# Antibody variants against a bacterial antibiotic biosynthesis monooxygenase

An isoleucine, oily among nearby histidines and acidic residues, stands out in a largely helical site on the target, a bacterial antibiotic biosynthesis monooxygenase. The binder is an antibody Fv, with heavy (HC) and light (LC) chains each numbered sequentially. All structures and binding outcomes here are computed, not measured.

Target: MISVVATITAREGGLPELLEHINDNLPSVRAEHGCIEYLPMVDAESGMAAQVNDSNVVIMLEKWETMEALHDHAIAPHMLDYREKVKDIVQSVSLKVLEPA

Starting binder: VH: QVQLQQSGPRLVRPSQTLSLTCAISGDSITAAKAFYSWIRQSPSRGLEWLGRTLYNSRWYNDYAVSVKSRITVNPDTSRNQFTLQLNSVTPEDTALYYCARDKFDYDGDKFTMSFYWGQGTLVTVSS VL: QSALTQPASVSGSPGQSITISCTGTSSDAEYFGSVNWYQQHPDKAPKVLLYEVSMRPSGVSSRFSGSKSGNTASLTISGLQAEDQADYHCSSEGFIELYVFGGGTKLTVL

Each design mutates the template, the best binder so far.

## 1. HC Y60F

Q: Relative to the starting template, would HC Y60F be expected to raise or lower binding?

A: Raise it, most likely. Either ring at this CDR-H2 position rests against target P77 and L80, and LC I96 now also meets target Q91. Dropping the hydroxyl plausibly suits the nonpolar proline and leucine. The mutation joins the template.

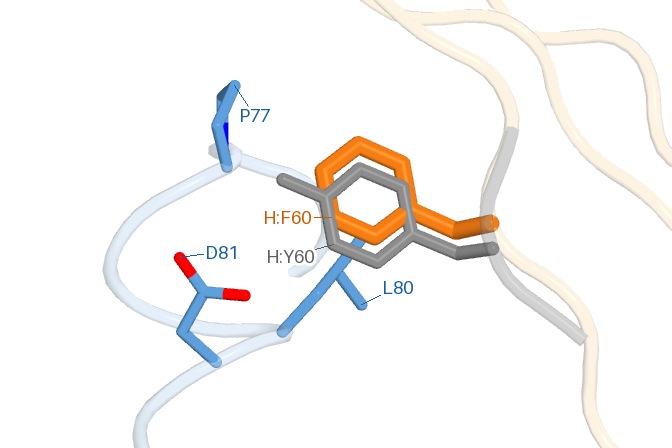
HC Y60F, with the old side chain gray, the new one orange, and target P77, L80 and D81 blue. Only one of the repeated predictions is pictured each time, with dashes for its possible hydrogen bonds; the text follows the consensus of the predictions, so the two can differ.

## 2. HC N56K

Q: Does HC N56K improve predicted binding?

A: No, it is a large regression. In CDR-H2, HC N56 hydrogen-bonds to the backbone of target I75 and lies against P77. A long, charged lysine probably cannot reproduce that close fit, though the variant has no reliably modelled placement to inspect.

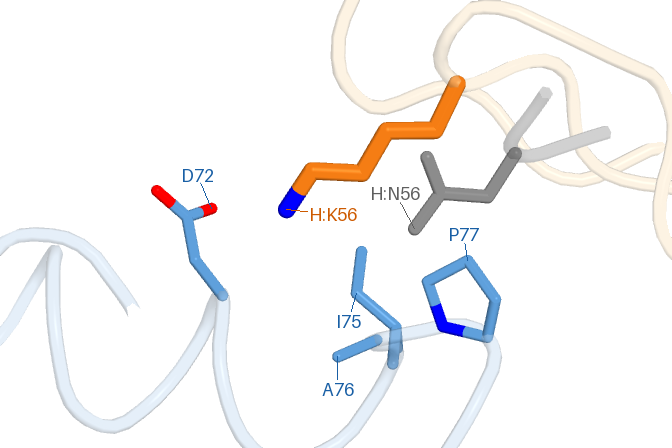
HC N56K beside target D72, I75, A76 and P77.

## 3. HC N56Y

Q: Say we introduce HC N56Y. Gain, loss, or no real change in binding?

A: A large predicted loss. Tyrosine touches target I75, A76 and P77 but gives up the backbone hydrogen bond. Broader contact seems a poor substitute for that bond, and the ring may be too bulky. HC N56 stays.

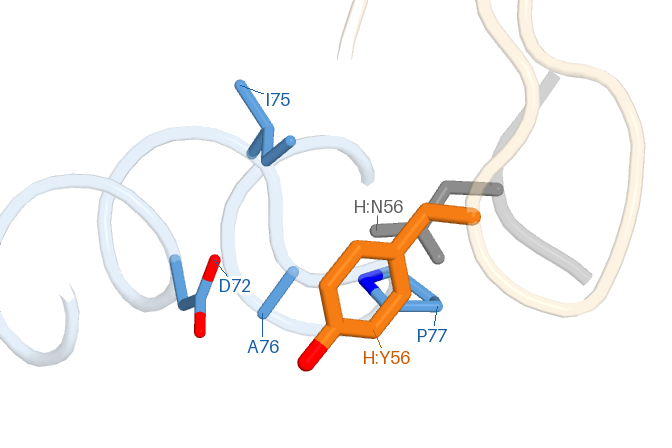
HC N56Y with target D72, I75, A76 and P77.

## 4. LC L98W

Q: Would the antibody bind better or worse after LC L98W?

A: Neither; predicted binding is similar. Both side chains at this CDR-L3 position lean on target R83, and the backbone of LC F95 gains a hydrogen bond to that arginine. The larger ring and extra bond bring no evident net benefit, so the template keeps leucine.

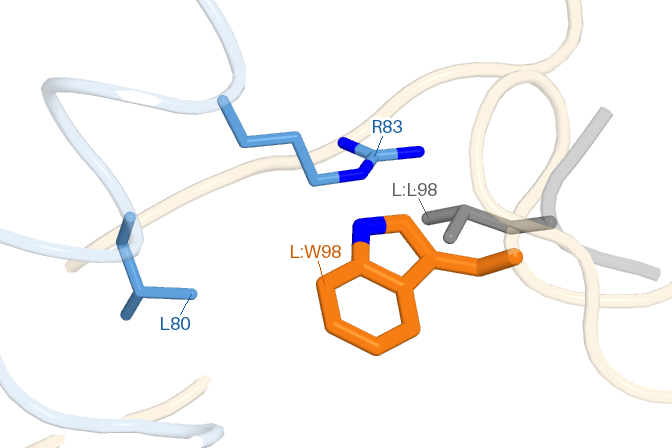
LC L98W near target L80 and R83.

## 5. HC S57E

Q: If HC S57E were made, would binding suffer?

A: No, it is predicted to improve. Serine in CDR-H2 only grazes target P77, whereas glutamate settles against it. No salt bridge appears, so the benefit may come from the longer side chain's reach. The template now carries HC Y60F/S57E.

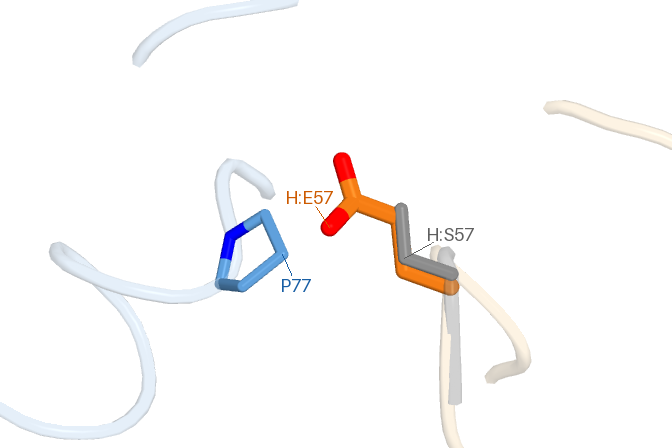
HC S57E next to target P77.

## 6. HC D105S

Q: Should HC D105S raise or lower binding relative to the template?

A: Neither; binding is expected to stay level. Neither residue at this CDR-H3 position keeps a consistent hold on the target. Elsewhere, LC F32 picks up contact with target H71 and A74, without apparent advantage. The mutation is set aside.

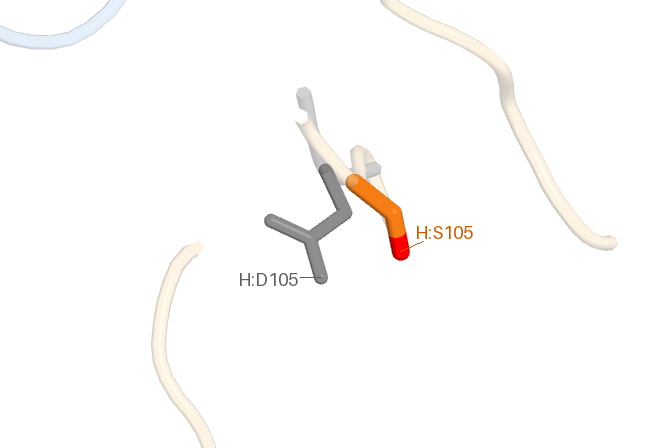
HC D105S, with no target residue close enough to draw.

## 7. LC Y31W

Q: Does LC Y31W represent an improvement in binding?

A: No, modelled binding is neither better nor worse. The CDR-L1 tyrosine touches V93 on a target strand, while tryptophan finds no lasting partner. That contact therefore looks dispensable. The template is unchanged.

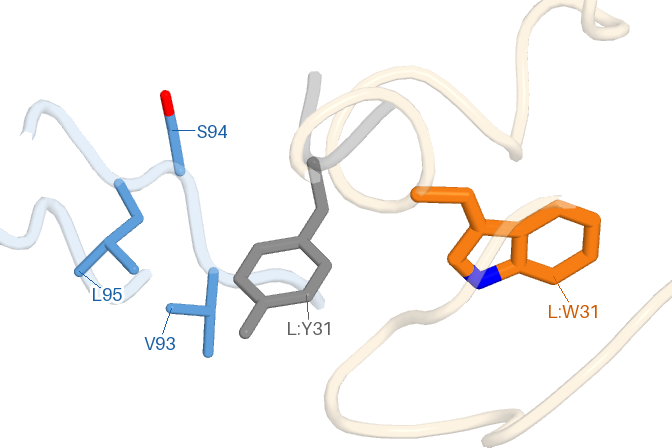
LC Y31W alongside target V93, S94 and L95.

## 8. HC K33R

Q: Suppose we make HC K33R. Gain, loss, or no real change?

A: A predicted gain. Lysine in CDR-H1 forms salt bridges with target E68 and D72. Arginine keeps both and also nestles against E68, while HC Y106 gains a hydrogen bond to the backbone of target M67. Arginine's broad, flat charged group may better span two acids a helical turn apart. The template becomes HC Y60F/S57E/K33R.

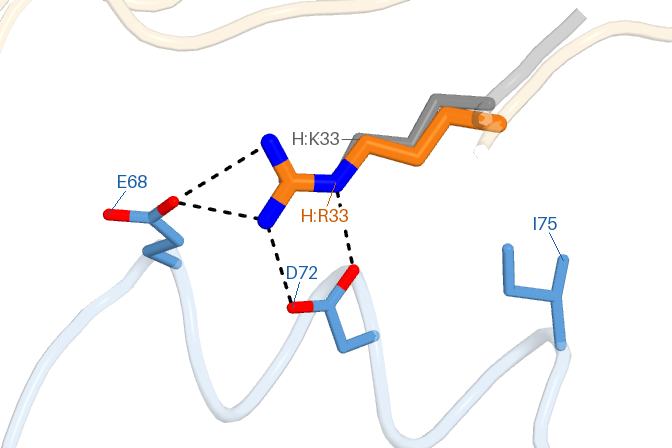
HC K33R with target E68, D72 and I75.

## 9. HC L54I

Q: Would binding be better or worse after HC L54I?

A: Neither, by prediction. Both isomers contact target I75 from CDR-H2, suggesting that this hydrophobic pairing tolerates a shift in branching. Leucine remains in the template.

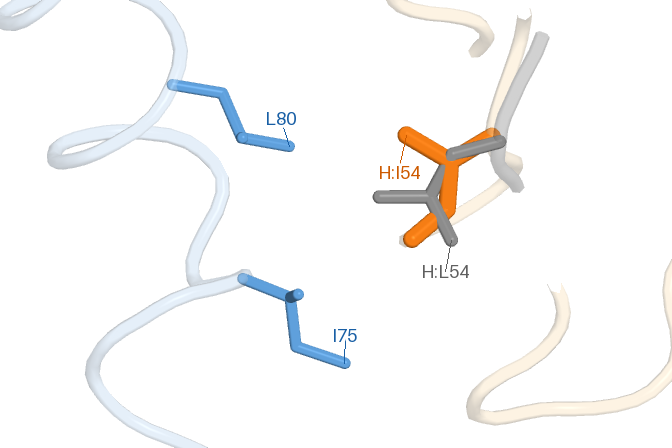
HC L54I beside target I75 and L80.

## 10. HC N56V

Q: Would binding suffer with HC N56V?

A: Yes, it is expected to weaken. Valine preserves the contact with target P77, but its side chain cannot hydrogen-bond to the I75 backbone. The setback is milder than with lysine or tyrosine, perhaps because valine is nearer asparagine's size. HC N56 is retained.

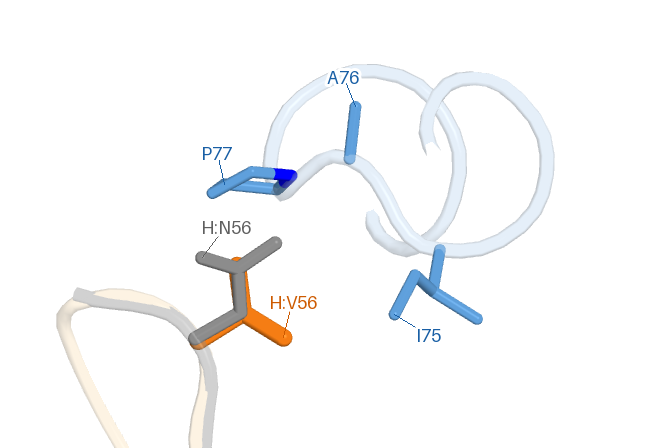
HC N56V near target I75, A76 and P77.

## 11. HC F104S

Q: Compared with the template, would HC F104S be expected to raise or lower binding?

A: Lower it, most likely. The CDR-H3 phenylalanine covers target H71 and I75, whereas serine makes no stable contact. HC Y106 also loses its hydrogen bond to target M67. The ring probably supplies packing and may help position the loop, and it stays.

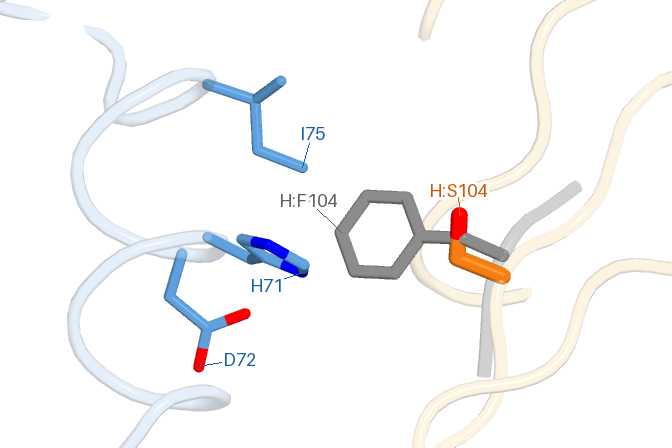
HC F104S with target H71, D72 and I75.

## 12. LC Y31Q

Q: Is LC Y31Q an improvement?

A: No, computed binding is about the same. In the current template, the tyrosine sits against target L70, H73, A74 and L95; glutamine meets V93 and S94 instead. The contacts do not explain why the exchange is even, but it echoes the tolerance of tryptophan here. The template keeps tyrosine.

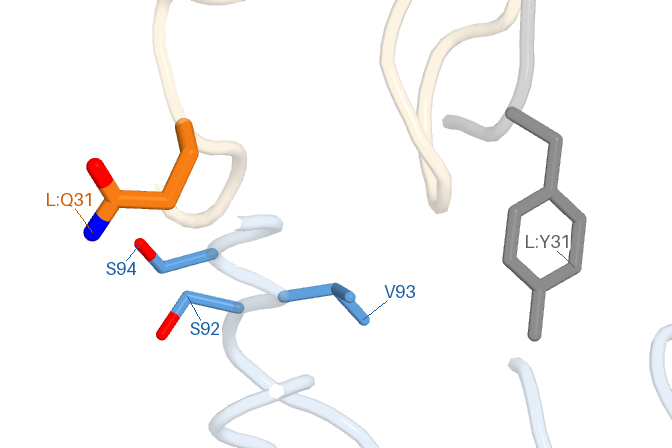
LC Y31Q near target S92, V93 and S94, with the old binder laid onto the new pose.

## 13. HC F60Y

Q: Say we put HC F60Y into the binder. Gain, loss, or no real change?

A: A predicted loss. Restoring the hydroxyl leaves the ring on target P77 and L80, so the contacts alone offer no reason. As in design 1, a polar tip seems less welcome on this patch. Phenylalanine stays.

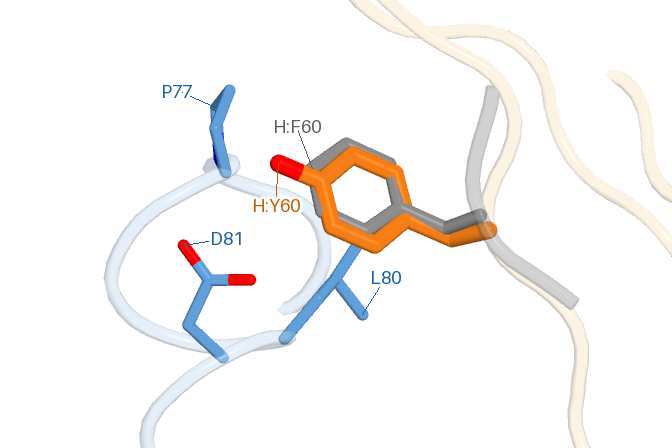
HC F60Y beside target P77, L80 and D81.

## 14. HC L54D

Q: Would the antibody bind better or worse after HC L54D?

A: Far worse, according to the prediction. Leucine offers target I75 a nonpolar partner, and burying a charged aspartate there would probably be costly. The variant's position on the target is too uncertain to confirm this. It is not carried forward.

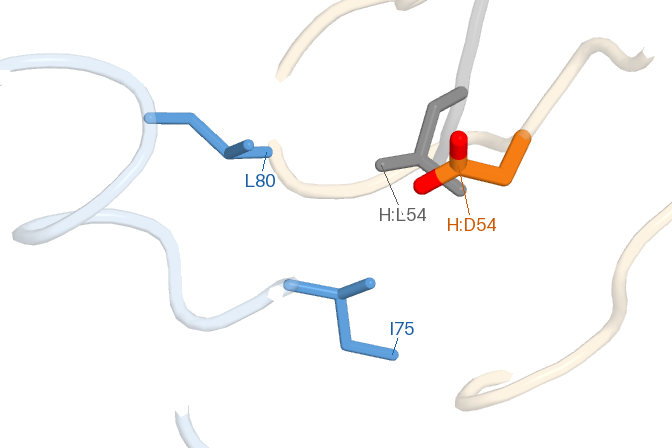
HC L54D with target I75 and L80.

## 15. HC F60W

Q: If HC F60W were made, would binding suffer?

A: Yes, predicted binding suffers. Tryptophan still meets target P77 and L80 and extends to D81. However, HC R58 loses its salt bridge with D81, and LC F95 loses contact with target V86. The larger ring may unsettle the interface, outweighing any relief as HC D62 parts from the like-charged target E84. The template stands.

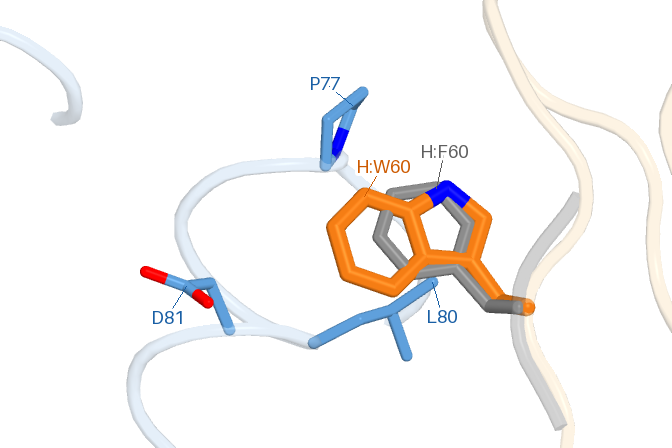
HC F60W near target P77, L80 and D81.

## The overall best

The best binder is design 8, HC Y60F/S57E/K33R. It is predicted to bind far better than the start, with a confidently modelled interface.

Final binder: VH: QVQLQQSGPRLVRPSQTLSLTCAISGDSITAARAFYSWIRQSPSRGLEWLGRTLYNERWFNDYAVSVKSRITVNPDTSRNQFTLQLNSVTPEDTALYYCARDKFDYDGDKFTMSFYWGQGTLVTVSS VL: QSALTQPASVSGSPGQSITISCTGTSSDAEYFGSVNWYQQHPDKAPKVLLYEVSMRPSGVSSRFSGSKSGNTASLTISGLQAEDQADYHCSSEGFIELYVFGGGTKLTVL

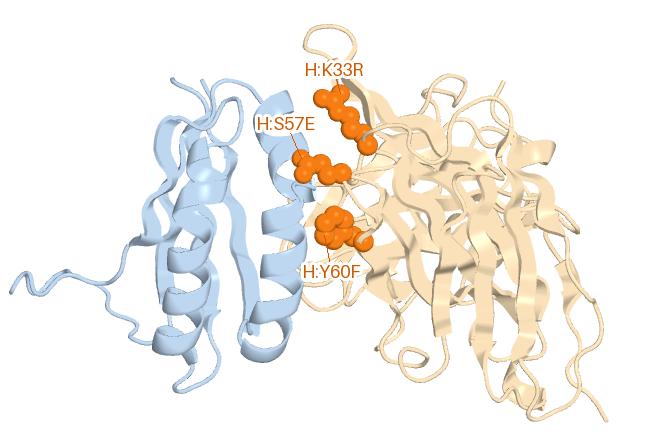
The final complex, with the target pale blue, the binder pale orange, and side chains that differ from the start as orange spheres.

## What this target wants

The predictions favor nonpolar cover around target I75, supplied by HC F35, F104, and leucine or isoleucine at HC 54. They also favor compact, polar HC N56, which bonds to that residue's backbone. Target P77 and L80 prefer phenylalanine at HC 60, and glutamate at HC 57 adds reach toward P77.

The site's acids pair with arginines: HC R33 with target E68 and D72, and HC R58 with D81. HC Y106 and F111 flank target H71, while LC F95 covers R83, V86, V90 and V93. These three aromatics, like HC F35 and R58, are untested by mutation.

The predictions disfavor lysine, tyrosine or valine at HC 56, aspartate at HC 54, serine at HC 104, and a hydroxylated or larger ring at HC 60. They are largely indifferent to the mutations tried at HC 105, LC 31 and LC 98, so added contact alone is no sign of a better design.